Researcher: Which surface does this antibody Fv cover on its target, protein TonB from Cytophagales?

Target: MKSRISILFLLFAFMTFAASAQSADTATEKEVWMPSKSIPVAEYYKGGQEAMYKFIDKQIQYPALARKNRVQGECIIGFTLNEDGSTSGFRVLKNAGAGTGEEAMRIAKMLKFKAPGPGFGMVASVPIMFKL

Starting design: VH: QVQLQQSAAELARPGASVKMSCKASGYTSDKDSSHWIKQRPGQGLEWIGYIYLSTGSTEYNQKFRDKTTLTADKSSSTAYMQLSSLTSEDSAVYYCARLVRKEKYTFYWGQGTLVTVSA VL: QAVVTQESALTTSPGETVTLTCRSSTGAVTTSNLANWVQEKPDHLFTGLIGGTSNRTPGVPARFSGSLIGDKAALTITGAQTEDEAIYFCALYFKRHLVFGGGTKLTVL

The predicted pose of the binder on its target:
Amino acid sequence: MKSRISILFLLFAFMTFAASAQSADTATEKEVWMPSKSIPVAEYYKGGQEAMYKFIDKQIQYPALARKNRVQGECIIGFTLNEDGSTSGFRVLKNAGAGTGEEAMRIAKMLKFKAPGPGFGMVASVPIMFKL
Amino acid sequence: QVQLQQSAAELARPGASVKMSCKASGYTSDKDSSHWIKQRPGQGLEWIGYIYLSTGSTEYNQKFRDKTTLTADKSSSTAYMQLSSLTSEDSAVYYCARLVRKEKYTFYWGQGTLVTVSA
Amino acid sequence: QAVVTQESALTTSPGETVTLTCRSSTGAVTTSNLANWVQEKPDHLFTGLIGGTSNRTPGVPARFSGSLIGDKAALTITGAQTEDEAIYFCALYFKRHLVFGGGTKLTVL
């Protein structure tokens, strides 16, 4: 508990500085959405939360129906991060509709995590924003 | 009822590398971690690191990170440890141990592999 | 870097109850440390006794039990026997890293 809380706080601070330290700060670079709060499972993603959301942004294929109907919003995918680093138990916890839930699920299943280790598996929630 | 069989003793010169093995039998779960432990004569136990056969994920004691490489063959239930750039300080008995999640984290130990480094 | 500390030696007699302790330099031992107890007998024979604080490895005699006592992990041998003369190591997890104690030599006279 104590080291997890400290790691999450440091990762959030680092992510903030890393985003501001990008010297090639173009509008394209600043369009990568990230949640304002730390995502606990991102501690186990190589490169932390910033790297995880850069990967998510690169993978999003905006559903044609959602684009046509101007559907925007947050999807939330739940899953278990097992202590060996595998993932299981995927669910759509929040769906913005028009195919966005399915797209969020596809992306969530692509995420690769470091093993949290014996006794440190967790239930995870990953928000994925669809914004035009 | 996990049994671990480790490879035979190694005699090596300084600067060489050795690779030892640890094969599990009776093992039914790929979610367990395989650990490696060093014991020098007259000294206690030092944890080297672990590997998950299921995913290949590893964790190392920082002291051993530049000395050791852990690998595994899931199909044969075998874990491997390579020691590189050997010195006399690497002379020890090296144990593998399997941490069994279903038994709520009990350990089963191999018989050890003696490594002797001499000029 | 965490240090795990055990008694260096203890002496008991057959039929007595003896408790070995395992202390962490970082604070109180909790269940998240997954305390593990291992017996070493002559010719480098290692046998896992207890894992996850209190869970006996199948086949280990019931006289061996594990617990948390105060801020330490403990191995209790209820009704010690002469064959229990051995060195006992504890190991504690600190997240993904495992640290062994120095071992306790138990003499049964």

Modeller: It covers mainly two target loops, one carrying E83 and D84 and the other running from K114 to F120, with the helical E43 nearby. Each chain is numbered sequentially. All structures and outcomes here are computed predictions, with no experimental check.

Researcher: How would you categorise heavy T to N at position 55 with heavy Y to L at position 105?

Modeller: Strongly affinity-reducing, by prediction. In the parent, heavy T55 hydrogen-bonds to the target's D84 backbone, and heavy Y105 to its E83 and G119 backbone. Leucine cannot make such side-chain bonds, but the variant has no reliable pose, so the cause is uncertain.

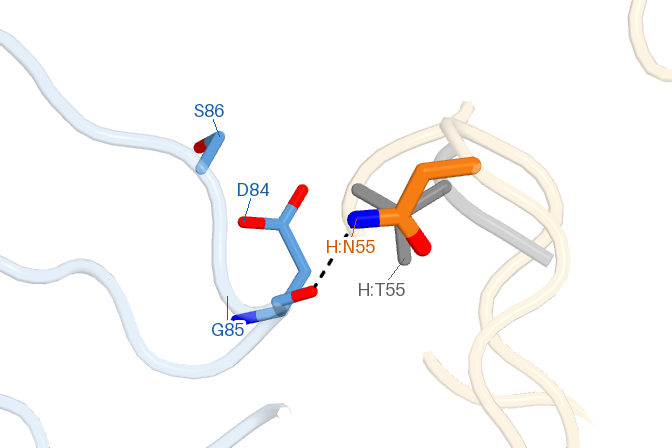
Heavy T to N at position 55 near target D84 and S86, with the old side chain gray, the new one orange and the target blue. Throughout, dashed lines are the polar contacts of just the one model drawn; the text goes by what most predictions agree on, which may be fewer bonds.

Researcher: What is the verdict on heavy S to I at position 54 with heavy R to N at position 101?

Modeller: Much looser, as modelled. Heavy S54 hydrogen-bonds to target D84, and heavy R101 forms a salt bridge with target E83. Removing the hydroxyl and the charge probably leaves these acids short of partners, though no dependable pose emerges to show it.

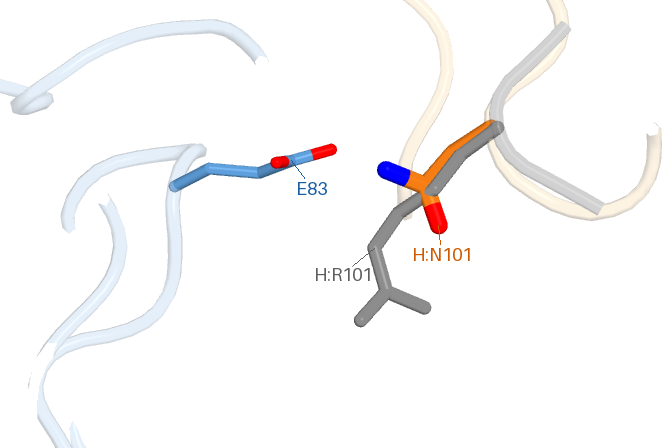
Heavy R to N at position 101, overlaid on the parent's pose beside target E83.

Researcher: Where do heavy Y to R at position 52, heavy R to S at position 101 and light R to Y at position 96 land?

Modeller: Far below the parent in predicted binding. Heavy Y52 lies across both target loops, touching E83, D84, A115 and G117. Losing that ring and the heavy R101 salt bridge may outweigh any relief from removing light R96's charge near target K114. The variant's placement is again uncertain.

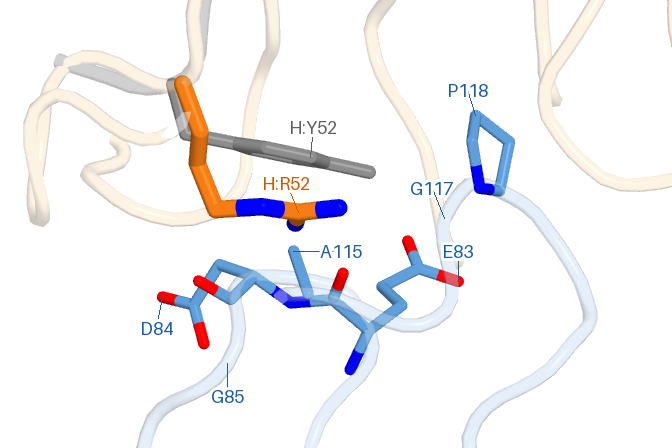
Heavy Y to R at position 52, overlaid on the parent's pose near target E83, D84, A115 and G117.

Researcher: How do you evaluate heavy Y to R at position 105 with light Y to F at position 93?

Modeller: A better predicted binder, and the new parent. Heavy R105 gives up tyrosine's contacts with target P118 and G119 but forms a salt bridge with E83. Light F93 still rests on target P118, so the hydroxyl seems dispensable there. Either mutation could account for the gain.

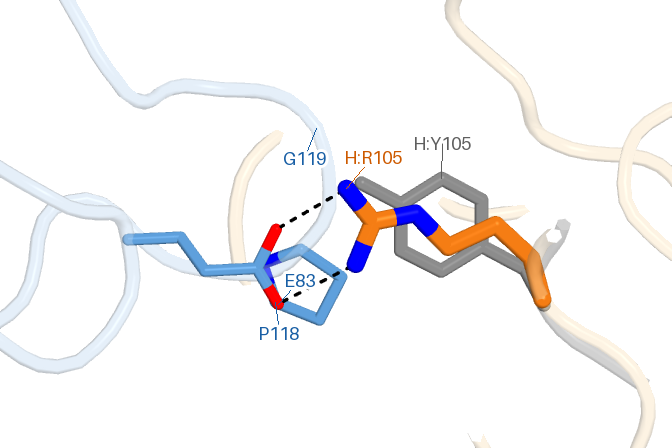
Heavy Y to R at position 105 beside target E83, P118 and G119.

Researcher: What category fits heavy Y to W at position 50, heavy R to Y at position 105 and light R to F at position 96?

Modeller: Affinity-enhancing in the prediction, so all three carry forward. Heavy W50 extends its contact from target P118 to P116 and G117, and heavy Y105 again bonds to E83 and touches P118. Light F96 lies against target E43, Y44 and K114, where arginine touched P116. A neutral ring plausibly suits the neighbouring lysine better, but its share is not isolated.

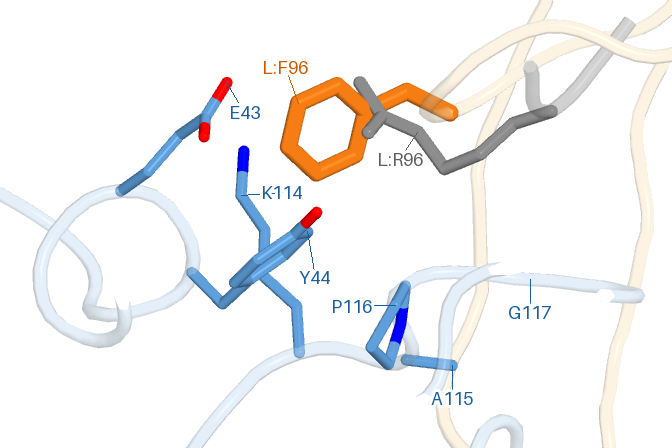
Light R to F at position 96 among target E43, Y44, K114 and P116.

Researcher: Is binding tighter, looser or the same with heavy L to F at position 99, heavy Y to I at position 105 and light K to V at position 95?

Modeller: Looser, as computed. Heavy F99 keeps leucine's contact with target P118, but heavy I105 loses steady contact altogether. Light V95 touches target Y44 and F120 but cannot keep lysine's salt bridge to E43. The lost polar bonds are the likely cost.

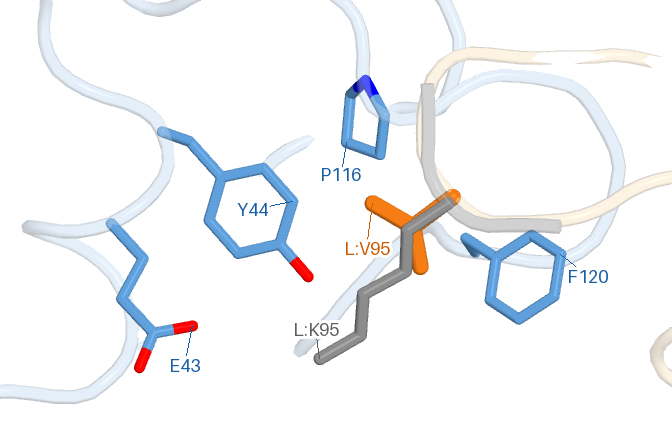
Light K to V at position 95 near target E43, Y44 and F120.

Researcher: Where do heavy L to H at position 99, heavy Y to E at position 105 and light F to Y at position 96 fall?

Modeller: Far below the parent, by prediction. Heavy H99 still meets target P118, and light Y96 gains a hydrogen bond to E43 while leaving K114. Heavy E105 loses tyrosine's hold on target E83 and P118, perhaps because one acid repels the other.

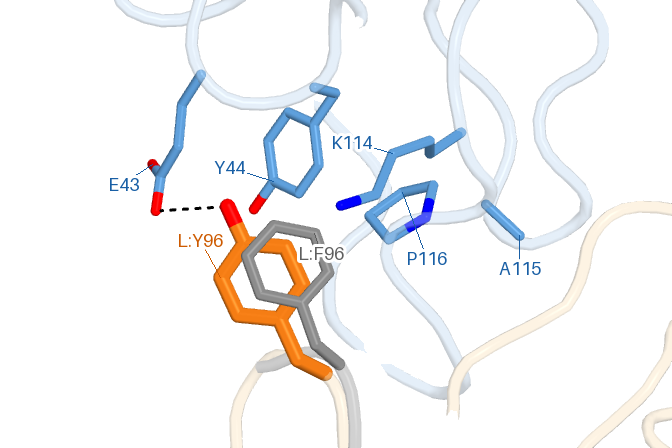
Light F to Y at position 96 near target E43, Y44 and K114.

Researcher: Do heavy S to V at position 57 and light L to G at position 34 make a better, worse or equivalent binder?

Modeller: A worse one, as modelled. Heavy V57 touches target A115 but lacks serine's hydrogen bond to its backbone. Light G34 has no side chain to replace leucine against target P118. Either loss could matter.

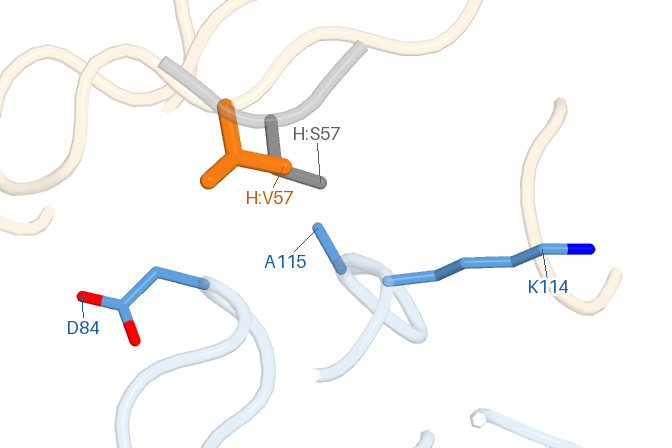
Heavy S to V at position 57 beside target K114 and A115.

Researcher: How would you class heavy W to Y at position 50 with heavy T to A at position 58?

Modeller: Predicted to enhance affinity, and this design becomes the parent. Where tryptophan only packed, heavy Y50 hydrogen-bonds to the target backbone at A115, P116 and G117, although heavy S57 loses its A115 bond. Heavy 58 has no steady contact before or after, but an indirect effect is possible, especially as the starting design's Y50 lacked these bonds.

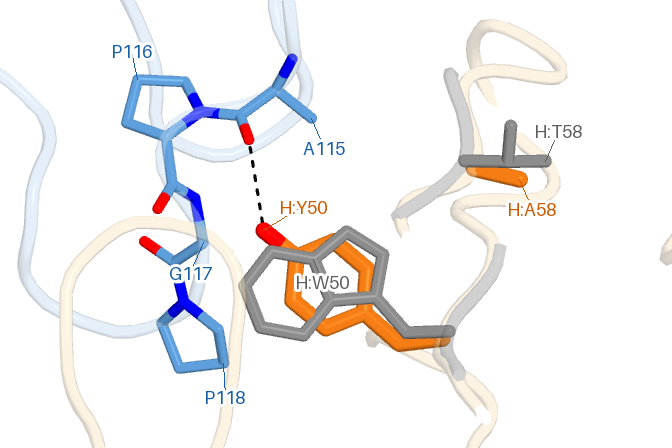
Heavy W to Y at position 50 and T to A at position 58, with target A115 through P118.

Researcher: And the verdict on heavy Y to M at position 50 with light F to Y at position 94?

Modeller: Much looser, the prediction says. Heavy M50 only grazes target P118, with neither a ring nor a hydroxyl to engage the loop's backbone, which may explain the drop. Light 94 goes from brushing target P116 and F120 to no steady contact.

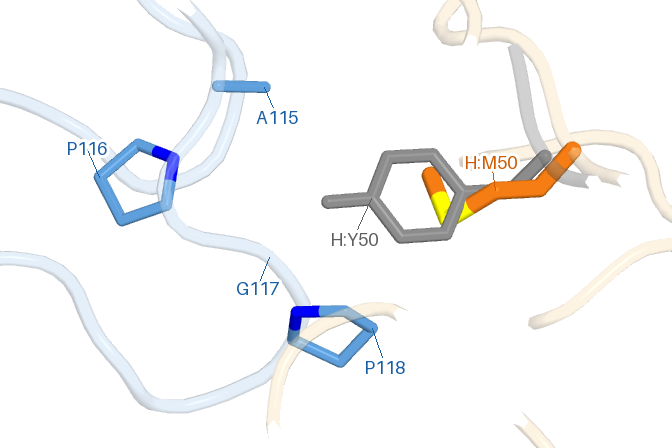
Heavy Y to M at position 50 beside target A115 through P118.

Researcher: Where would you place heavy S to K at position 54, light F to Y at position 94 and light F to W at position 96?

Modeller: Far beneath the parent in computed binding. Despite its favourable charge, heavy K54 hardly reaches target D84, which serine hydrogen-bonded. Light Y94 again sits clear of the target. Light W96 keeps target Y44 and K114 but trades a backbone bond with P116 for one to A115. Heavy Y50 also loses its backbone bonds, suggesting a disturbed fit.

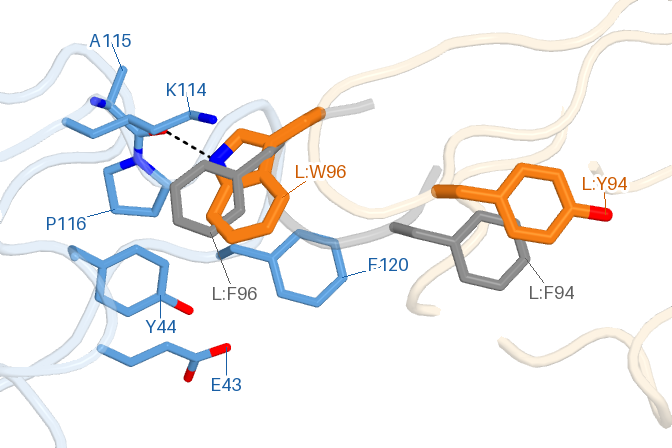
Light F to W at position 96 and F to Y at position 94, with target Y44, K114, A115, P116 and F120.

Researcher: What is your assessment of heavy T to R at position 55, light S to I at position 32 and light F to N at position 94?

Modeller: A worse predicted binder. Heavy R55 keeps threonine's bond to the target's D84 backbone and adds contact with G85. Light I32 meets target F120 more fully than serine, and light 94 stays marginal. The contacts do not explain the decline.

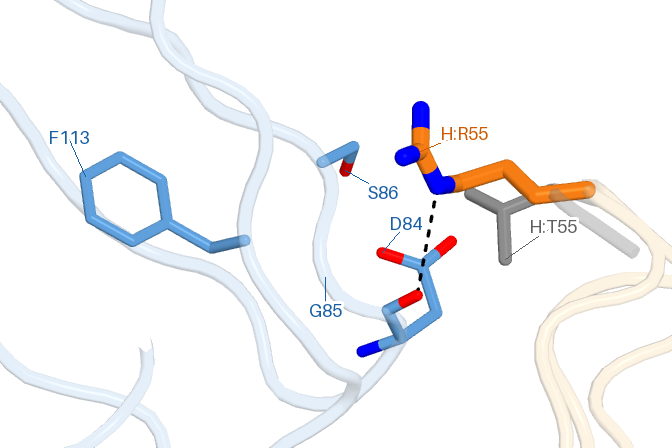
Heavy T to R at position 55 beside target D84, G85 and S86.

Researcher: Which category takes heavy Y to P at position 105 with light F to E at position 94?

Modeller: Strongly affinity-reducing, as computed. Heavy P105 loses tyrosine's contacts with target E83 and P118, and proline may also distort the binder's loop. Light E94, like phenylalanine, only skims target P116 and F120.

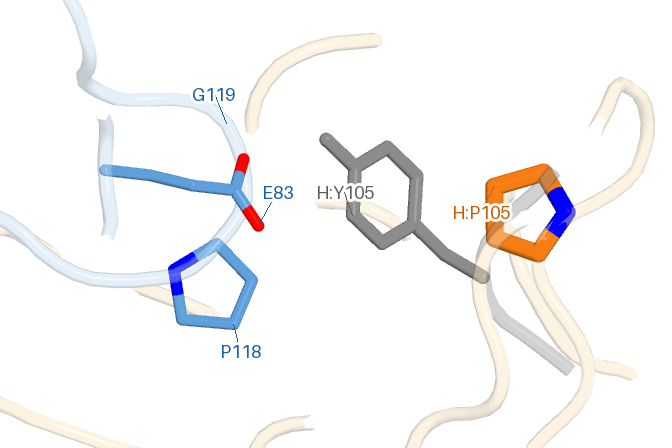
Heavy Y to P at position 105 near target E83, P118 and G119.

Researcher: What is the call on heavy Y to F at position 52, heavy Y to N at position 105 and light F to Y at position 94?

Modeller: Looser, by prediction. Heavy F52 keeps the ring's packing and adds target P118, but loses the hydrogen bond to E83. Heavy N105 no longer holds either residue, and light Y94 stays peripheral. Target E83 is probably left short of partners.

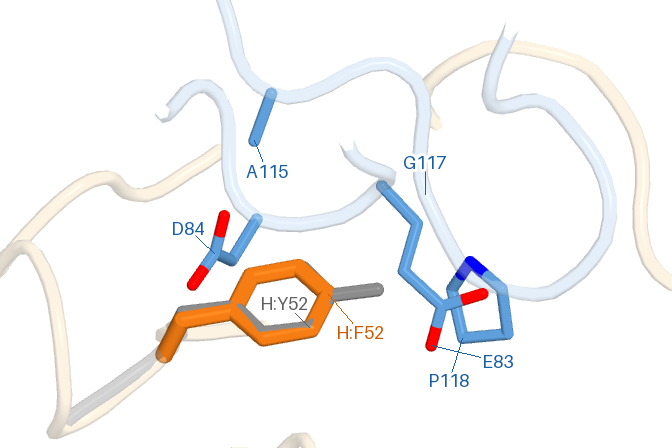
Heavy Y to F at position 52 among target E83, D84, A115, G117 and P118.

Researcher: Which design is best overall?

Modeller: The one with heavy T to A at position 58, light Y to F at position 93 and light R to F at position 96. It is predicted to bind far better than the start, with a confidently modelled interface.

Final design: VH: QVQLQQSAAELARPGASVKMSCKASGYTSDKDSSHWIKQRPGQGLEWIGYIYLSTGSAEYNQKFRDKTTLTADKSSSTAYMQLSSLTSEDSAVYYCARLVRKEKYTFYWGQGTLVTVSA VL: QAVVTQESALTTSPGETVTLTCRSSTGAVTTSNLANWVQEKPDHLFTGLIGGTSNRTPGVPARFSGSLIGDKAALTITGAQTEDEAIYFCALFFKFHLVFGGGTKLTVL

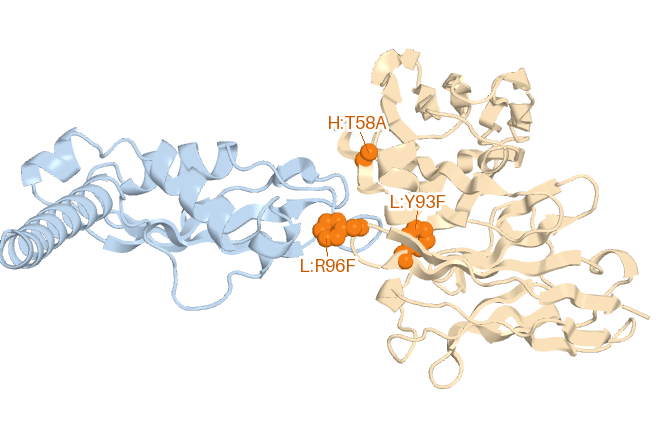
The whole final complex, with the target pale blue, the binder pale orange and side chains that differ from the start as orange spheres.

Researcher: So what does this target want from a binder?

Modeller: The predictions favor hydrogen-bond donors and a positive charge around the target's E83 and D84: heavy Y52, S54, T55 and R101, plus tyrosine or arginine at heavy 105. Along the target's A115 to P118 stretch, they favor heavy Y50 against the backbone and hydrophobic heavy L99, light L34 and light F93 around the proline. Near target E43, Y44 and K114, they favor light K95 for the salt bridge and light F96 for neutral packing.

They disfavor stripping partners from the target's acids, or putting side chains at heavy 105 that fail to engage E83. Replacing light F94 also accompanies only predicted losses, despite its slight contact. Since mutations always come in groups, these preferences for single positions remain inferences.